# Reading a minibinder's interface with a Sel1 repeat protein

The target is a Sel1 repeat family protein from Pseudomonadota: MLDLGYFYDEGIGTAIDKKRAMYWYKKSYRLGSSSAASNIAILYREQGRFDLTAQWFKRAIQLNDGDAEVELAKLLISGKGVRKSFSAAKEHLSNALISSNITPAGKEEAEELLCKVQNGL

The starting binder, a three-helix design of 92 residues: GSEELERLVERLERLEREALGLAIRLIAKIDRGEDVEDDELMREFKRTAREAERVAREIQRRYSESEDPEVAELARRAVRRFYRQFFGRYGA

The two are predicted to dock like this:
């Protein structure tokens, strides 16, 4: 779901305003937008708040966001904001590959990461 | 199959332009201090944005893994542009 938050986030038609972006993303999340949850996660990632990053990707996953599965897997591989776990990462990457709601780029990244994890990073 | 994909891509492009125009008008209202939560323009933006994403997902589902490489490439390009333009999902 497209979101006014994105326009404030990127400065499209206005100056960049991350606080207004967060405001509009949270409103859209309350209305069921998985995209908004993922964008909130990215805003926290930009702040270095990886614990909140992971929490918001989990919320996006609960709304069937396959790209968020890949992003959470990346955090699990690196141990940023979550306890490192290759087995949990593999599970999320497998979920991403069968997701009905994933971008082509996300699916390609999931395949690459799953291959790396299975071959022993 | 190719003609149908081209029609869907054209529809997606029109919806993208429409959603962008609506968003810019809404932002101008917000920046002037207007309340937009019950505004008809907001409802139109949300409806247009939802339809654009629905069309993008349909293009991806039906054509992104086509055995015809030209069809697959056109579909993937259209979907990538949509998500990059509005979600930043294809960040480098």

The binder's first helix lies against a hydrophobic patch formed by target L4, F7, Y8 and W24. Its second and third helices reach target T103 and P104, while its tail runs from target M1 and L2 to the acidic target pair D65 and D67. Target residues are always labelled as such; all others are the binder's.

Every structure and binding effect here is computed, not measured.

## 1. K46E + R89K

Q: What happens with K46E in helix 2 and R89K in the tail?

A: Predicted affinity is higher, and this candidate becomes the working design. K46 only grazes target L31, and E46 has no lasting partner. K89 keeps arginine's salt bridges to target D65 and D67, so either positive side chain appears to suit these acids. The contacts do not explain the gain, and neither replacement is isolated.

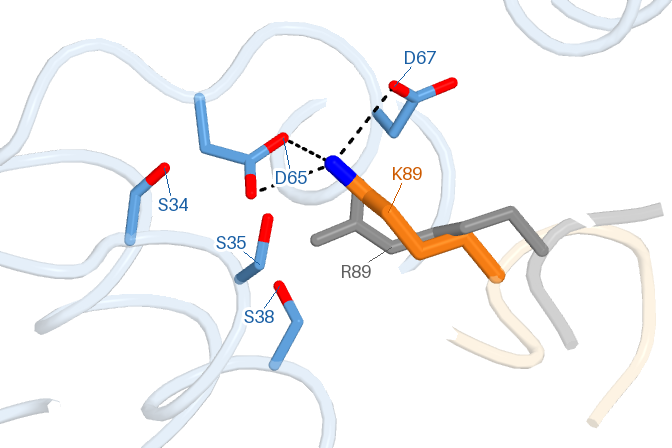
R89K near target D65 and D67, with the old side chain gray, the new one orange and target residues blue. These views use one predicted model apiece and draw its polar contacts as dashes; the text goes by what most predictions agree on, which may be fewer bonds.

## 2. I27F

Q: How does an aromatic ring fare in helix 1, with I27F?

A: Predicted affinity is about level, so I27 stays. Phenylalanine keeps isoleucine's contacts with target L4, F7, Y8 and T14 and adds target G13. The binder shifts, however, and D31 loses its hydrogen bonds to target Y8 and T14. Added packing and lost bonds may cancel.

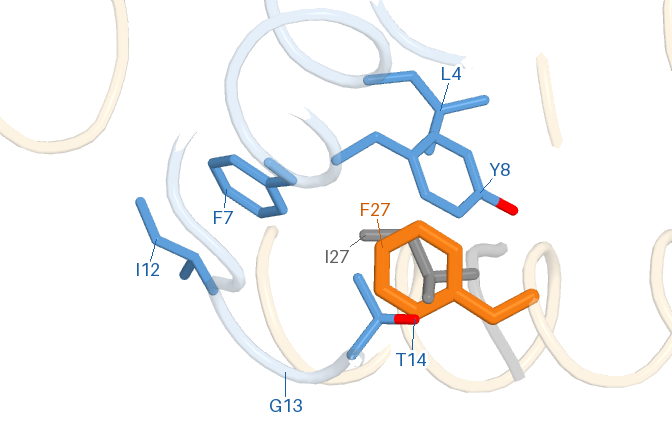
I27F among target L4, F7, Y8, G13 and T14.

## 3. L26N + I30L + E65W + R80W

Q: What if helix 1 takes L26N + I30L, a loop E65W and helix 3 R80W?

A: The result is a predicted loss, and the candidate is dropped. N26 still meets target L4, but sets a polar amide against a hydrocarbon. L30 keeps target W24 and adds target Y8. The tryptophans remove the salt bridges from E65 to target K107 and from R80 to target E108, although W65 rests against target P104 and K107. Lost charge pairing could contribute, but no single replacement can be blamed.

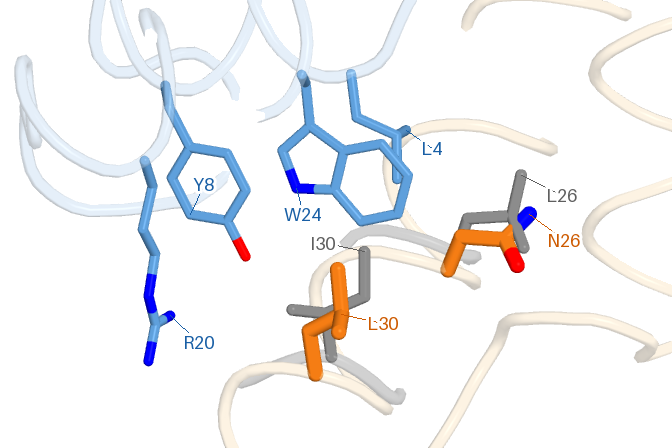
I30L and L26N beside target L4, Y8, R20 and W24.

## 4. L20Y + Q85F + F87A + A92E

Q: What comes of L20Y + Q85F in the helices with F87A + A92E in the tail?

A: Predicted affinity is lower, so the working design stands. Y20 extends from target F7 to target I12 and G13, while F85, like glutamine, only skims the surface. A87 gives up the ring's packing with target M1, L2 and S35, and E92 loses alanine's contact with target I42. A loosened tail is one possible cause, though the whole binder also moves.

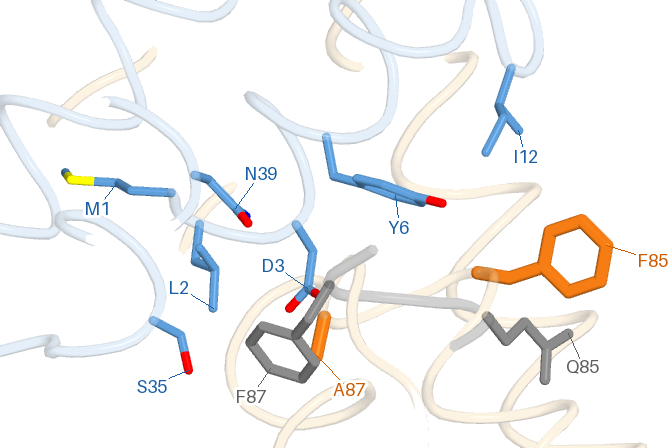
F87A and Q85F near target M1, L2, Y6, I12 and S35.

## 5. D31L + R80K

Q: How do D31L in helix 1 and R80K in helix 3 play out?

A: They bring a large predicted loss and are discarded. D31 hydrogen-bonds to target Y8 and T14 and pairs with target R20; leucine can do none of this. K80 preserves the salt bridge to target E108 and adds packing. The missing aspartate is therefore the likelier cause, though it is not tested alone.

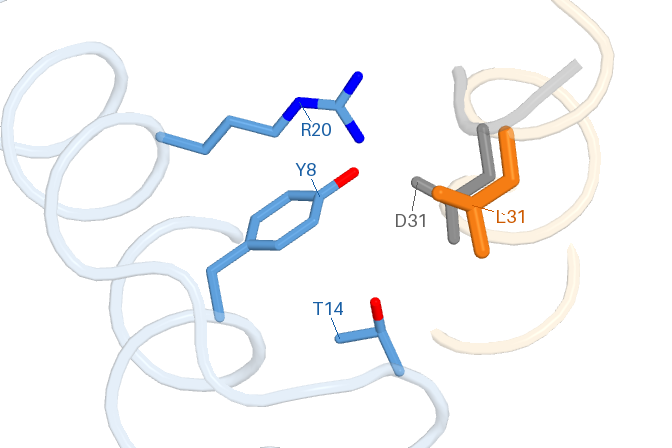
D31L beside target Y8, T14 and R20.

## 6. R57K

Q: What does R57K do in helix 2?

A: Predicted affinity is essentially unchanged, and R57 remains. Both side chains hydrogen-bond to target N101, suggesting that either long, flexible donor serves here.

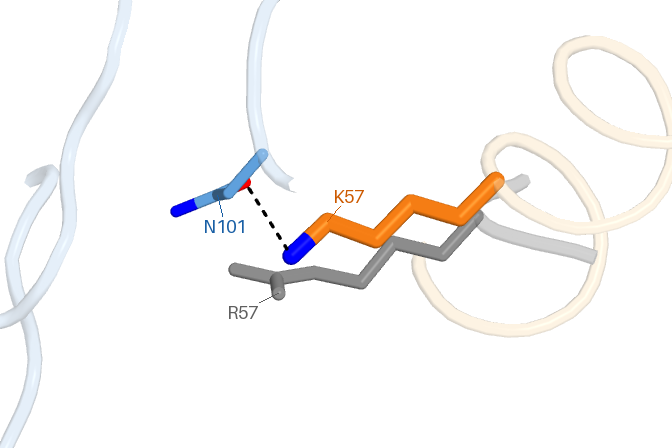
R57K next to target N101.

## 7. I27F + Q85R + F87S + G91R

Q: What if I27F comes with Q85R in helix 3 and F87S + G91R in the tail?

A: This is a predicted gain, and all four enter the working design. F27 again adds target G13, and again the binder shifts and D31 loses its hydrogen bonds. S87 surrenders the ring's packing, while R85, like Q85, only brushes the target. R91 lightly meets target T103, where glycine had no stable contact. Since I27F alone is neutral, the gain seems to need at least one companion, but the contacts do not reveal which.

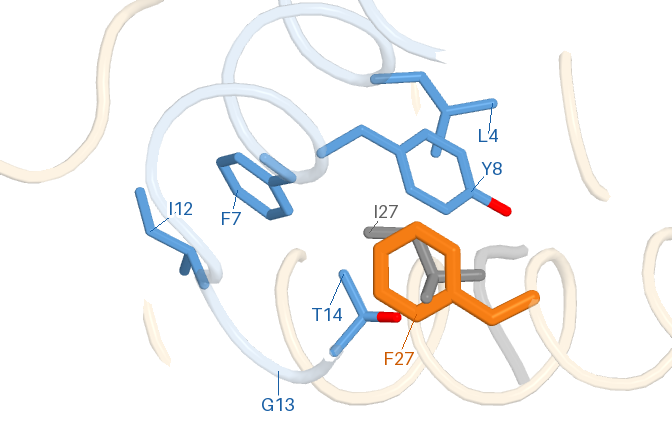
I27F with target L4, F7, Y8, I12, G13 and T14.

## 8. A49R

Q: How does helix 2 take a positive charge, with A49R?

A: Predicted affinity falls, so alanine is kept. A49 scarcely reaches target D3, whereas arginine forms a salt bridge with it. Meanwhile L26 and F45 both lose target L4. The new charge pair may not repay the disturbed hydrophobic packing.

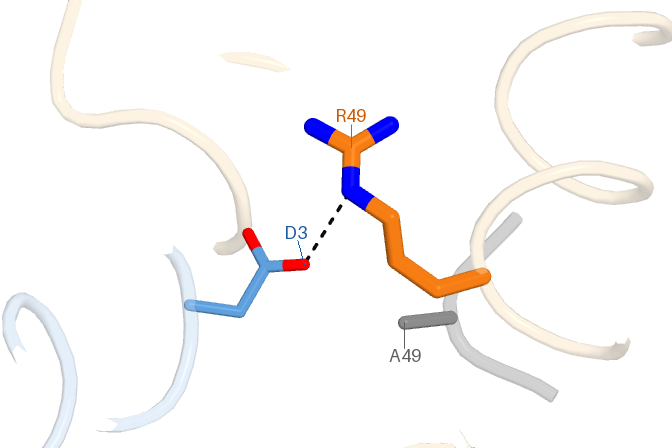
A49R beside target D3.

## 9. I30M + A49Y

Q: And what about A49Y, paired with I30M in helix 1?

A: The predicted loss is large, and neither is retained. M30 contacts target Y8 and W24 just as isoleucine does, and Y49 leans on target D3. The contacts leave the size of the loss unexplained. Together with A49R, it hints that position 49 tolerates bulk poorly, though methionine may share the blame.

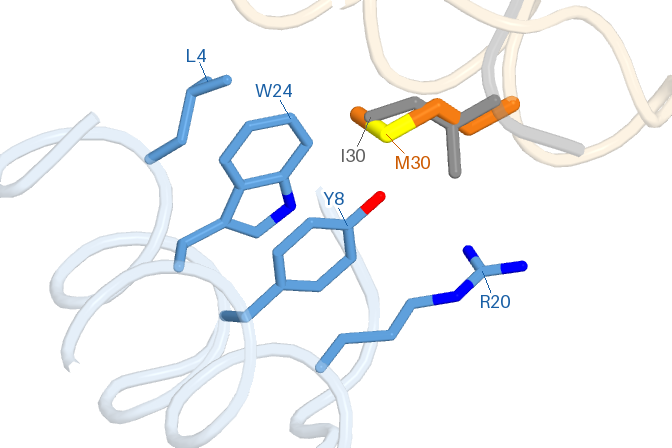
I30M among target L4, Y8, R20 and W24.

## 10. F27M

Q: What follows when F27M trades the ring for a flexible chain?

A: A predicted loss follows, and F27 stays. Methionine holds target L4, F7, Y8 and T14 but misses target G13, and neighbouring L26 leaves target L4. In this design, a broad, rigid ring probably fills the patch better.

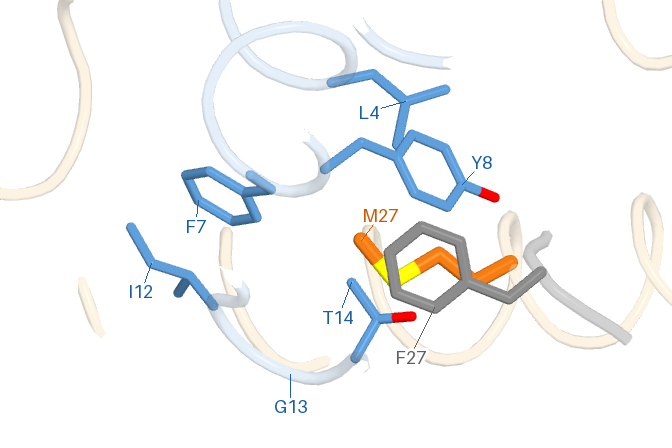
F27M near target L4, F7, Y8, G13 and T14.

## 11. F27H

Q: How does a polar ring compare, with F27H?

A: Predicted affinity is lower, leaving the working design as it is. Histidine hydrogen-bonds to target Y8 and the backbone of target I12, but loses phenylalanine's packing against target L4 and F7. Hydrophobic coverage appears to be worth more here than added polar bonds.

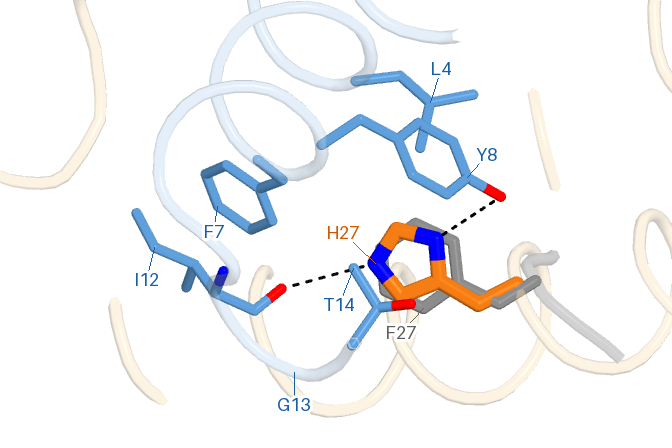
F27H near target L4, F7, Y8, I12 and T14.

## 12. Y90G

Q: What happens when Y90G removes a side chain from the tail?

A: Predicted affinity rises, and G90 joins the working design. Tyrosine's packing against target I42 disappears, and glycine only grazes target D67 and T103. Elsewhere, R57 gains a hydrogen bond to target N101, Q60 bonds to the backbone of target I102, and E65 pairs with target K107. A smaller, more flexible residue may let this side of the binder settle.

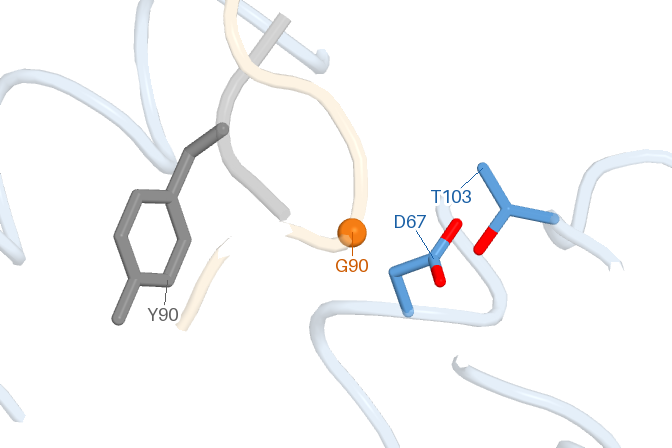
Y90G near target D67 and T103, with the old binder laid onto the new pose.

## 13. E53R

Q: What does a charge reversal, E53R, do in helix 2?

A: It gives a predicted loss and is set aside. E53 has no persistent contact, while arginine forms a salt bridge to target D3. The contacts offer no clear cause, but as at position 49, pairing an arginine with this acid does not pay.

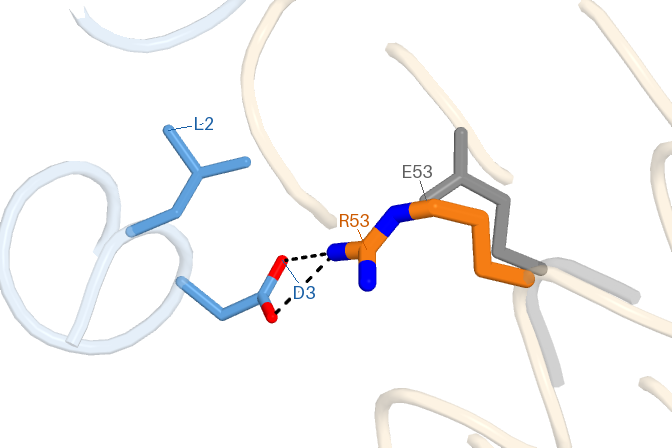
E53R beside target L2 and D3.

## 14. L20I + M42W + R84V + S87F

Q: How do L20I + M42W + R84V across the helices fare with S87F in the tail?

A: Predicted affinity is far lower, and none carries forward. I20 remains marginal, W42 adds target L4 to its contact with target W24, and V84 keeps the backbone bond to target Y6. F87 packs against target M1, L2 and S35 but lacks the backbone hydrogen bonds that S87 now makes to target D3 and N39. That loss is a plausible cause, though not an isolated one.

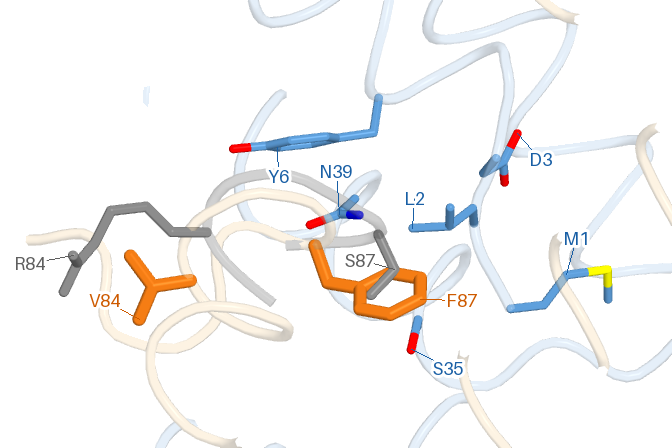
S87F and R84V near target M1, L2, D3, Y6, S35 and N39.

## 15. S87A

Q: What if S87A removes just the hydroxyl?

A: There is a large predicted loss, so serine stays. Alanine loses the packing with target L2 and the backbone hydrogen bonds to target D3 and N39, and neighbouring F86 leaves target D3. Because those bonds involve backbone, the hydroxyl may act indirectly, holding the tail in a shape that permits them.

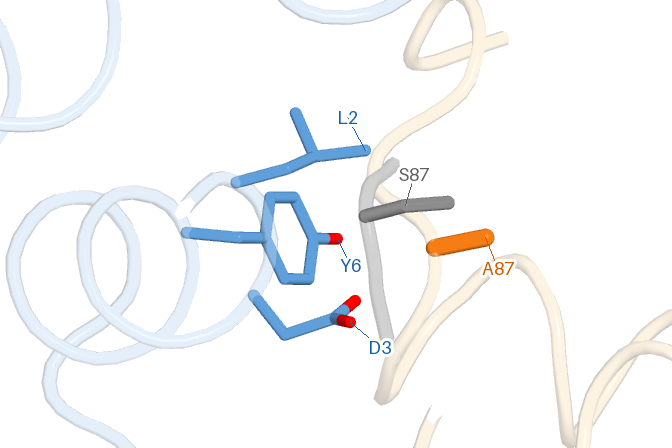
S87A beside target L2, D3 and Y6.

## 16. D31R + E37I + E46L + A92W

Q: What results from replacing three acids, D31R + E37I + E46L, alongside A92W at the tail's tip?

A: Predicted affinity drops sharply, and the working design is unchanged. R31 loses the salt bridge to target R20 and may repel it. In the first loop, I37 keeps its packing but forfeits the bond to target Y23 and the charge pair with target K27. L46 cannot hydrogen-bond to the backbone of target M1. W92 adds contacts with target S38, D67 and K74, but the lost polar interactions probably outweigh any benefit.

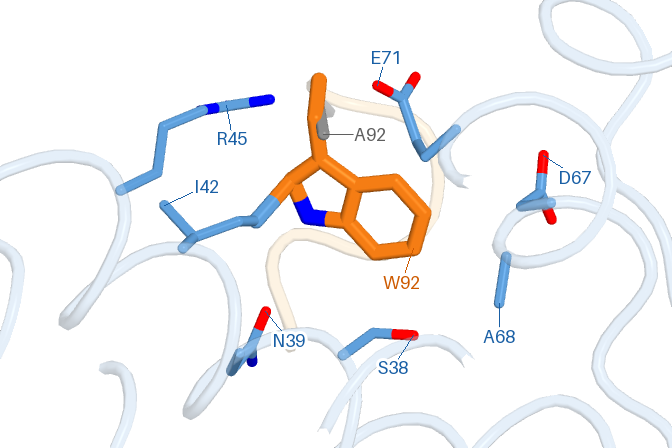
A92W among target S38, I42, D67 and E71.

## What this target asks of a binder

The best design carries I27F + K46E + Q85R + F87S + R89K + Y90G + G91R. Its predicted affinity is far higher than the starting binder's, and its interface is modelled with confidence.

Its sequence: GSEELERLVERLERLEREALGLAIRLFAKIDRGEDVEDDELMREFERTAREAERVAREIQRRYSESEDPEVAELARRAVRRFYRRFSGKGRA

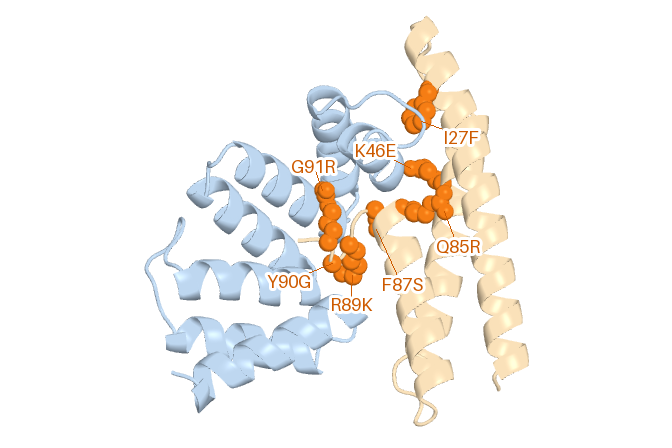
The final complex, with the target pale blue, the binder pale orange and side chains that differ from the start as orange spheres.

The predictions favor hydrophobic cover over target L4, F7, Y8 and W24, supplied by A23, F27, I30, V36, M42 and F45. At position 27, phenylalanine outperforms methionine and histidine, though alone it only matches isoleucine.

Around that patch, they favor complementary charges: acids at 31, 37 and 65 facing target R20, K27 and K107, and bases at 80 and 89 facing target E108 and the target D65/D67 pair. R91 likewise ends up paired with target D9 and E10. Support for these comes from contacts and combined replacements. Single replacements speak more directly, favoring serine over alanine at 87 and glycine over tyrosine at 90, while accepting arginine or lysine at 57.

The predictions argue against bulk at 49, arginine at 49 or 53 opposite target D3, and combinations that remove D31. Above all, they favor keeping the existing packing and the serine-containing tail intact over simply adding a new contact.